The target was a DUF3828 domain-containing protein from Acinetobacter, with the sequence: MKKYLGLFLLLSSTHASAQTMYCVQTSRDLISELYRDYPVQSTKDLAGASRQVLRQYFDSHLVQLLLREQKCAAKVHGQCNLDFNILSNSQDVADDVAIRVLAANEHQAKLKVGEQILNFKMRMENNCMRIQDIEYQEIGRLKQILSRK

The starting design was a 92-residue minibinder: MLKNLEGLSKEERKYEIRKAFIENQKDLIKEVRKHSSKFDKELDKIEKSVNEQKKFNKAQYKNKKLRGKKRYYVYVYVKIIKELAKLLEKAQ

Co-folded model of the target and the binder:
């Protein structure tokens, strides 16, 4: 796997778009790194991260939708479609909540985050595990939410 | 954000934290306007967002079932406060 190559290209000009990339092979490993990097009790905003960071976790289509959402939020000085933490479905700074993996395979990672159930739709993209979508119990799928006008 | 949160329920604490963020945003808007009028159009847009935050915080505290209504994530408050701090630096 070429994860160290991506790190070595971090300072390159045109190759910077593939700078540092996690390239894990399983849904469980990607989810583990995701919540380690973006703990739900922090104010780190994954949805507002750079293209380079977003590409480490999400497939190319979901990255495009998240970047579009960022542009909309900046334009209105607030929020557009996305009004919750995509990793917890919470609108508040979370207390330290338990995270439990209920199921994980190459197509899905189902988590219990506190009292919330999150179903990550997973796929391999360029030989790296990526999140394709996230389904929330009561509000539907992230792609659907991000596609609203 | 110096309000004493001891003895509050979890929901009361959330309401008070959001309220403190909202008041900080209002105070920063006032300070920017005092120093310069050149950002007033941008501040008007921010103030609309702050008013929506306040309206939602009160409604959410009174009624937990706001399905289908716009909800406000706390990170939005933090982001706007940082934006206002930058405008204040430019206005001074």
């Amino acid at each position: 796997m070429k994860k160290y190559l991506g790190l070595f290209l971090l300072l390159s000009s045109t190759h910077a778009s593939a700078q540092t990339m996690y390239c894990v092979q399983t849904s469980r490993d990607l989810i583990s790194e995701l919540y380690r990097d973006y703990p739900v009790q922090s104010t780190k905003d994954l949805a507002g991260a750079s293209r380079q960071v977003l590409r480490q976790y999400f497939d190319s289509h979901l990255v495009q939708l998240l970047l579009r959402e960022q542009k909309c939020a900046a334009k209105v000085h607030g929020q557009c479609n996305l009004d919750f933490n995509i990793l917890s479905n919470s609108q508040d700074v979370a207390d330290d909540v338990a995270i439990r993996v209920l199921a994980a395979n190459e197509h899905q990672a189902k988590l219990k985050v506190g009292e919330q159930i999150l179903n990550f739709k997973m796929r391999m993209e360029n030989n790296c595990m990526r999140i394709q979508d996230i389904e929330y119990q009561e509000i539907g799928r992230l792609k659907q939410i991000l596609s609203r006008k | 954000m110096l309000k004493n949160l001891e003895g509050l329920s979890k929901e009361e604490r959330k309401y008070e934290i959001r309220k403190a963020f909202i008041e900080n945003q209002k105070d920063l808007i006032k300070e920017v306007r005092k120093h310069s009028s050149k950002f007033d159009k941008e501040l008007d847009k921010i103030e609309k967002s702050v008013n929506e935050q306040k309206k939602f915080n009160k409604a959410q505290y009174k009624n937990k079932k706001l399905r289908g209504k716009k909800r406000y994530y706390v990170y939005v408050y933090v982001k706007i406060i940082k934006e206002l701090a930058k405008l204040l630096e430019k206005a001074q």

The site lay mostly on target loops. Binder helix 1 set positive side chains against target Asp92 and Asp95, while helix 2 gathered around target His77. The binder loop at positions 71 to 73 ran along target Gln79, Asp83, Phe84, Asn85 and Gln91, and led into helix 3, which reached target Asp45 among other residues.

All structures and binding outcomes here were computed, and none was measured. Each trial mutated the baseline, meaning the best design so far. Residues belong to the binder unless marked as the target's.

In trial 1, the K10Y+I46V substitutions reduced predicted affinity for the target. Lys10 had formed a salt bridge with target Asp95, and Ile46 had rested against target His77. Tyrosine lacks the charge and valine is shorter, so either loss could have mattered, but the variant could not be placed reliably on the target. The baseline stayed.

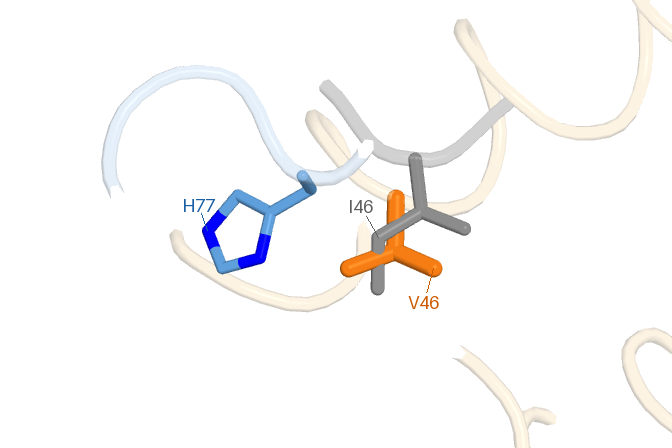
I46V beside target His77, with the old side chain in gray, the new one in orange and the target in blue. Only one of the repeated predictions is pictured each time, with dashes for its possible hydrogen bonds; some don't hold up in repeat predictions, and the text doesn't count them.

Trial 2 was S49D+E83K: predicted binding deteriorated versus the baseline. Both original residues had hydrogen-bonded to target His77, Ser49 to its backbone. The pair introduced one charge and reversed another beside that histidine, which may have disrupted both bonds, although no dependable complex emerged to confirm it.

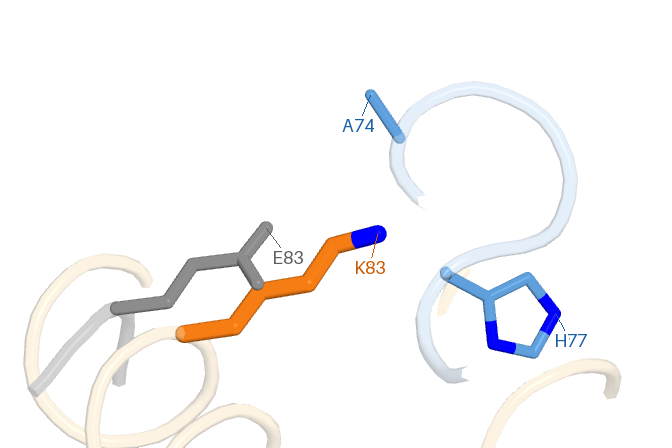
E83K with target Ala74 and His77.

For the K14G+K45L variant of trial 3, modelled affinity declined sharply. Lys14 had lain against target Asp92, and Lys45 against target His77. Glycine removes a side chain and tends to loosen a helix, and both mutations removed a positive charge. With the variant's position uncertain, these remained only possible causes.

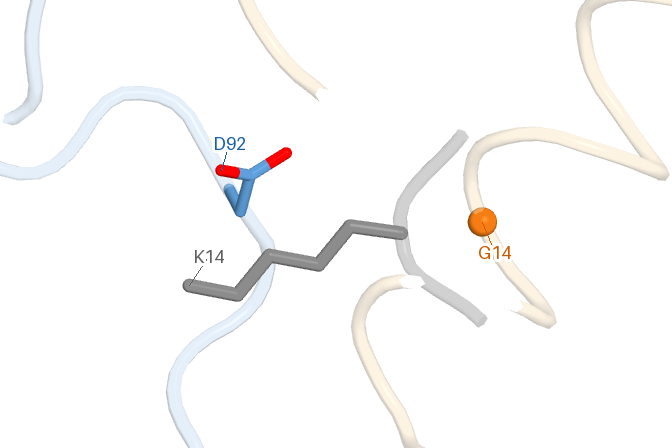
K14G near target Asp92, with the variant laid onto the earlier design's pose.

Trial 4 took S49D alone, and this variant was predicted to bind the target worse. It too lacked a trustworthy bound structure, but it showed that the aspartate was unfavorable without E83K. Serine's hydroxyl can donate a hydrogen bond and a charged aspartate cannot, which may explain why serine better suited the backbone of target His77.

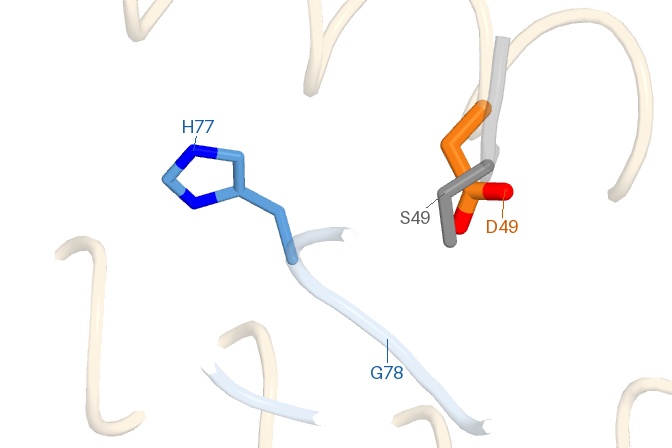
S49D with target His77 and Gly78.

In trial 5, the binder with Y72M+Y73N was predicted to outbind the baseline by a wide margin. Met72 leaned on target Gln79 much as tyrosine had. Tyr73 had spread across target Asp83, Phe84, Asn85 and Gln91. The smaller Asn73 stayed against the first two, hydrogen-bonded to the backbone of target Phe84, and used its own backbone to bond with target Gln79.

Nearby, Arg71 gained contact with target Phe84 and a bond to the backbone of target Asn89, while Tyr75 bonded to target Asn85. A compact polar residue probably let the loops fit together more closely, though neither mutation was tested alone. Both entered the baseline.

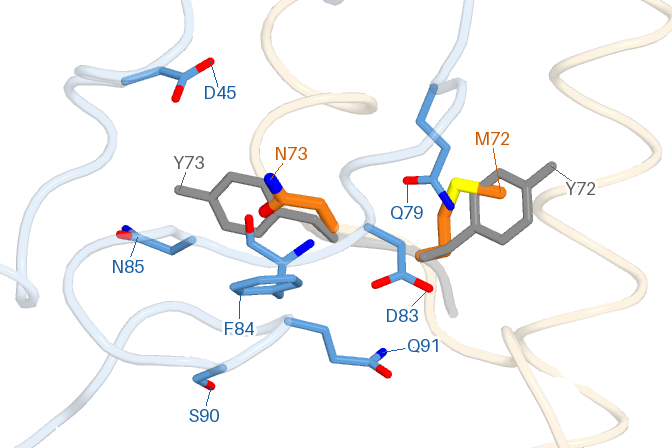
Y72M and Y73N with target Gln79, Asp83, Phe84, Asn85 and Gln91.

The Y77V substitution in trial 6 greatly reduced predicted affinity. Tyr77, in helix 3, had made no lasting contact with the target, and the variant had no reliable placement, so contacts did not explain the result. The ring may have supported the binder's own fold.

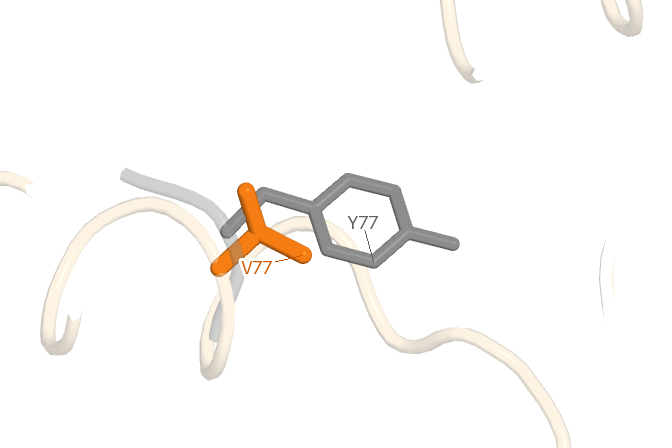
Y77V, with no target residue close enough to be drawn.

Trial 7 was R71I: computed binding fell below the baseline. Arg71 had formed a salt bridge with target Asp83, hydrogen-bonded to target Asn89 and lain along target Phe84 and Gln91. Ile71 made only backbone bonds, to target Gln79 and Gln91. Gains elsewhere, including a salt bridge from Lys14 to target Asp92, apparently did not compensate.

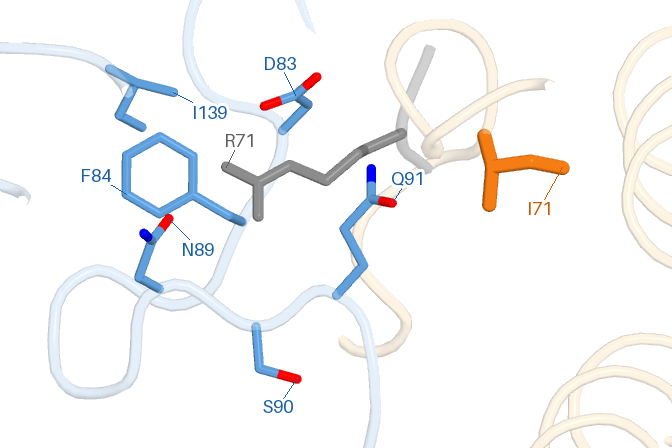
R71I with target Asp83, Phe84, Asn89 and Gln91.

For the R71N variant of trial 8, predicted affinity also declined. Asn71 touched and hydrogen-bonded to target Gln91, but the links to target Asp83, Phe84 and Asn89 were gone. Since both a hydrophobic and a neutral polar replacement fell short, this position seemed to need arginine's reach, its charge or both. Arg71 stayed.

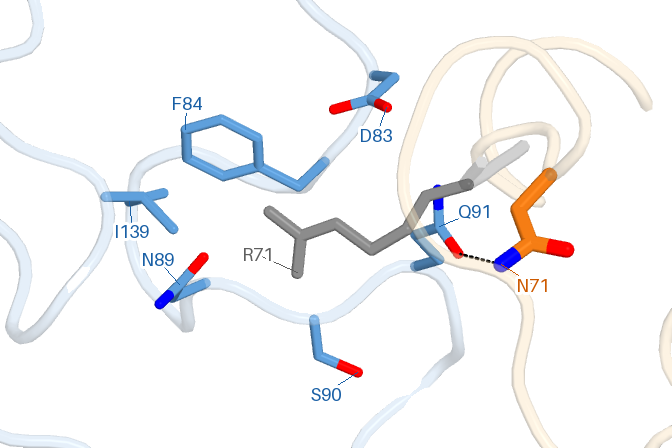
R71N with target Asp83, Phe84, Asn89 and Gln91.

Trial 9 brought N73F+V74W, and this variant bound the target far worse in the prediction. Phe73 regained the broad contacts of the original tyrosine but lost the bond to the backbone of target Phe84. Trp74 reached target Thr43 and Val93, while neighboring Tyr75 lost its contact with target Thr43 and its bonds to target Ser42 and Asn85. The added bulk plausibly displaced useful polar interactions, though either ring could have been responsible.

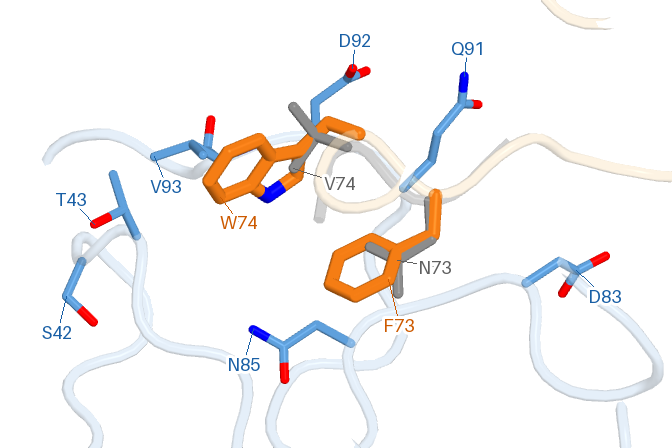
N73F and V74W with target Thr43, Asp83, Asn85, Gln91 and Val93.

In trial 10, the binder with Y75L was predicted to outbind the baseline. Leu75 kept contact with target Thr43 and Asp45 while giving up tyrosine's hydrogen bonds to target Ser42 and Asn85. Contacts around target Gln91 also rearranged: Arg18 bonded to its backbone and Phe56 settled against it, while the bond from Gln60 disappeared. The smaller side chain may have allowed a better overall fit, outweighing the lost bonds. Y75L was carried forward.

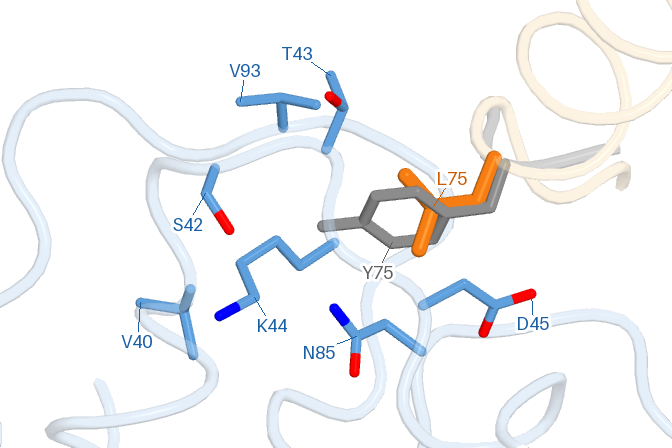
Y75L with target Ser42, Thr43, Asp45 and Asn85.

The K45R substitution in trial 11 lowered expected affinity. Lysine and arginine alike only grazed target His77. Phe56 lost its contact with target Gln91, while Met72 and Val74 regained contacts with target Gln79 and Gln91, respectively. This exchange offered no clear explanation, and Lys45 stayed.

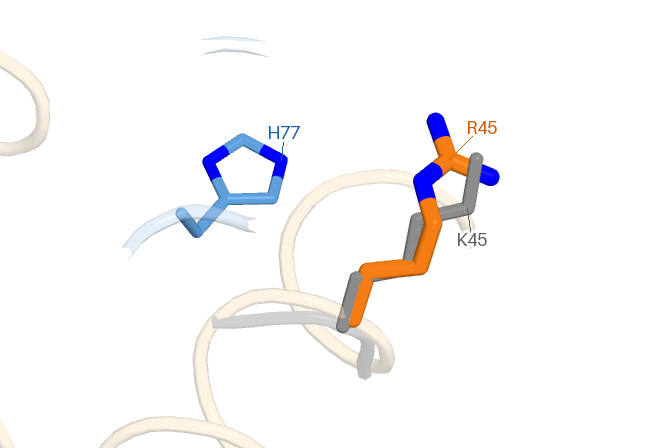
K45R beside target His77.

Trial 12 was M72Q+K79R: predicted binding improved over the baseline. Gln72 kept the backbone hydrogen bond that Met72 had made to target Gln91. Lys79 had only skimmed target Ala73, Ala74 and Gly78, whereas Arg79 formed a salt bridge with target Asp45. Gln60 also recovered its bond to target Gln91. The new charge pair was a plausible contributor, but this trial could not separate the mutations. Both joined the baseline.

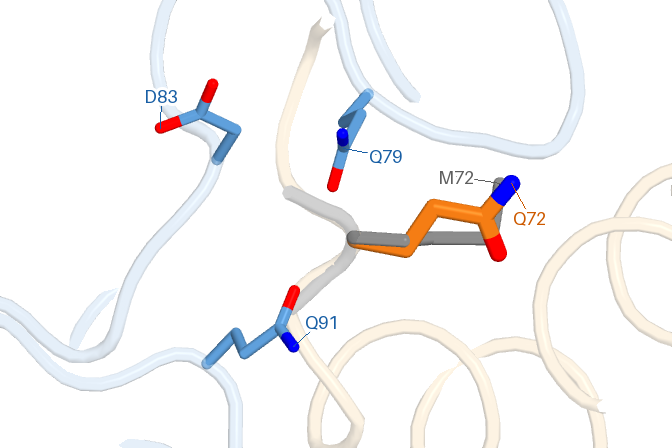
M72Q with target Gln79, Asp83 and Gln91, the earlier binder laid onto the variant's pose.

For the K82L variant of trial 13, modelled affinity held steady. Neither side chain engaged the target consistently from this helix 3 position, and a new hydrogen bond from Glu42 to target His77 brought no evident benefit. The mutation was not kept.

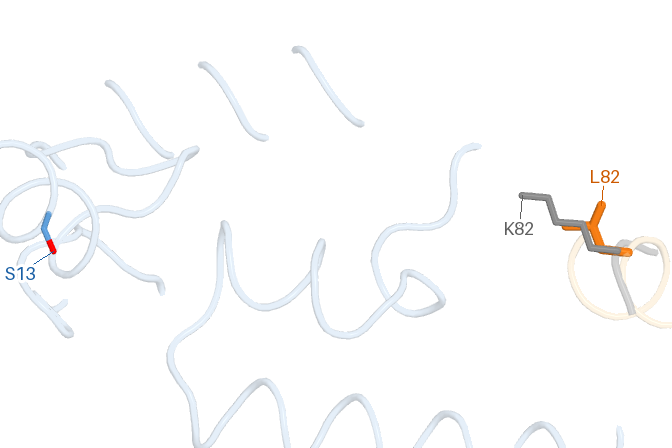
K82L with target Ser13.

Trial 14 brought E23D+Q60M, a variant expected to bind the target about the same. Position 23 stayed clear of the target with either acid. Met60 merely brushed target Gln91, where glutamine had made a hydrogen bond, suggesting that this bond was dispensable. The baseline was unchanged.

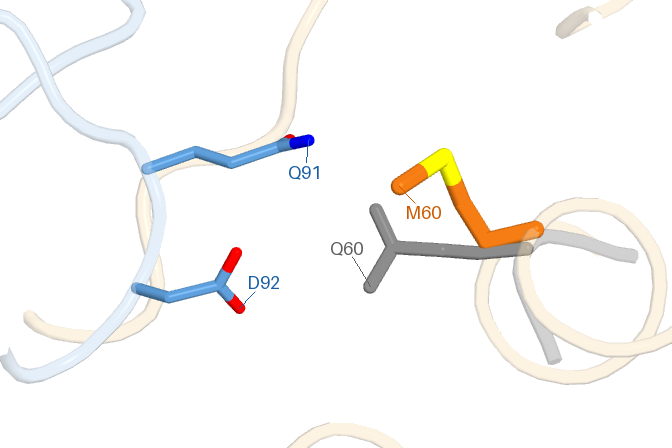
Q60M with target Gln91 and Asp92.

In trial 15, the binder with L2Y+L75S roughly matched the baseline in predicted binding. Position 2 had no persistent target contact before or after. Leu75 had touched target Thr43, Asp45 and Asn85, whereas Ser75 engaged only the aspartate, adding a hydrogen bond. Arg79 traded its salt bridge for bonds to the backbones of target Ala73 and Gly78. Gains and losses may have cancelled, and neither mutation was kept.

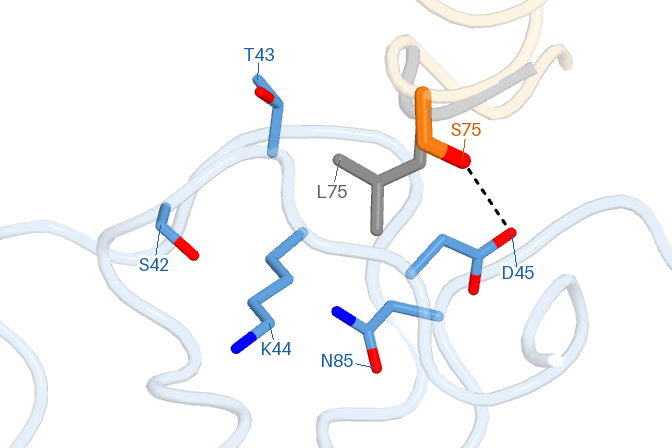
L75S with target Ser42, Thr43, Lys44, Asp45 and Asn85.

The F56L+N73W substitutions in trial 16 reduced predicted affinity severely. Leu56 lost phenylalanine's contact with target Gln91. Trp73 engaged that glutamine but abandoned asparagine's contacts with target Gln79, Asp83 and Phe84. The binder shifted on the target, and helix 1 lost contacts, including a salt bridge from Arg13 to target Asp95. Tryptophan was probably too large for the earlier loop arrangement, although F56L may have contributed.

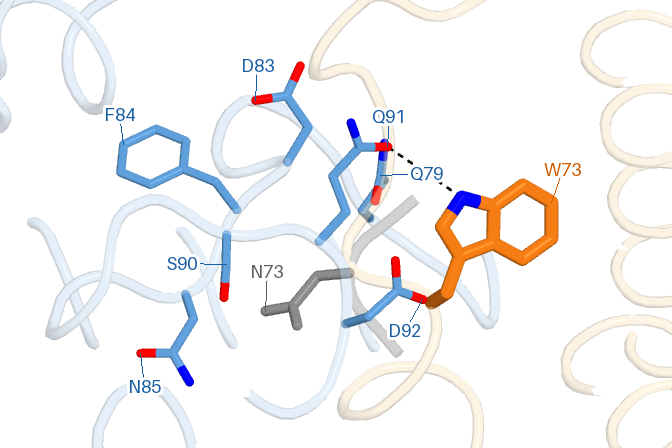
N73W with target Gln79, Asp83, Phe84 and Gln91.

For the F21L+R79K variant of trial 17, computed affinity was essentially unchanged. Leu21 lost a marginal contact with target Thr43, and Lys79 bonded to the backbone of target Gly78 instead of pairing with target Asp45. That salt bridge therefore looked replaceable, a caution against crediting it alone for trial 12. The baseline stayed.

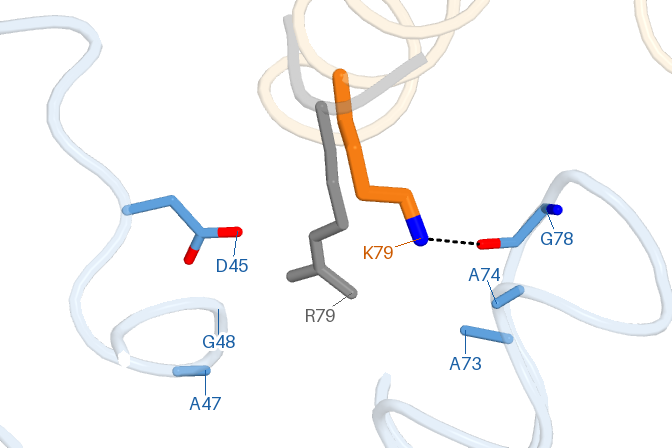
R79K with target Asp45, Ala73, Ala74 and Gly78.

For the E42R+L75S variant of trial 18, predicted affinity declined steeply. Glu42 had lain against target His77 and Leu75 against target Thr43, Asp45 and Asn85, but the new contacts could not be modelled with confidence. Because L75S had been tolerated alongside L2Y, suspicion fell on the charge reversal at position 42, which was never tested alone.

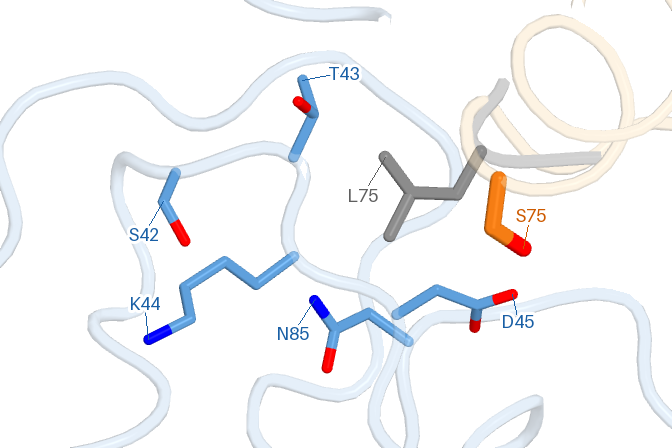
L75S with target Thr43, Asp45 and Asn85.

The best design was the baseline set in trial 12. It carried Y72Q+Y73N+Y75L+K79R relative to the start and was predicted to bind far better. Its sequence was: MLKNLEGLSKEERKYEIRKAFIENQKDLIKEVRKHSSKFDKELDKIEKSVNEQKKFNKAQYKNKKLRGKKRQNVLVYVRIIKELAKLLEKAQ

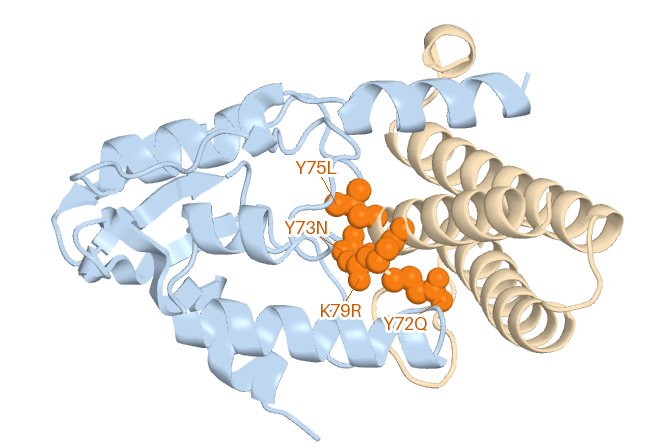
The final complex, with the target in pale blue, the binder in pale orange and side chains that differ from the start as orange spheres.

Against this target, the predictions favored a binder loop that fitted closely and supplied hydrogen bonds. Position 71 did best with arginine, long and positive enough to pair with target Asp83 and reach target Asn89. Position 73 did best with a small polar asparagine against the backbone of target Asp83 and Phe84. Positions 72 and 74 held target Gln91 through their backbones. Beside target Thr43 and Asp45, leucine was preferred to tyrosine at position 75, and serine appeared tolerable. Position 79 accommodated arginine or lysine.

Around that core, the favored design kept Arg13, Lys14 and Arg18 facing target Asp92 and Asp95, Phe56 against target Gln91, and Glu42, Ile46 and Ser49 around target His77. The predictions argued against shortening Arg71, putting aspartate at position 49 or arginine at 45, and replacing Tyr77 with valine, even though that tyrosine had no steady target contact. With less certainty, since the evidence came from paired mutations, they also disfavored aromatic bulk at positions 73 and 74, loss of the helix 1 lysines facing the target, and charge reversals beside target His77.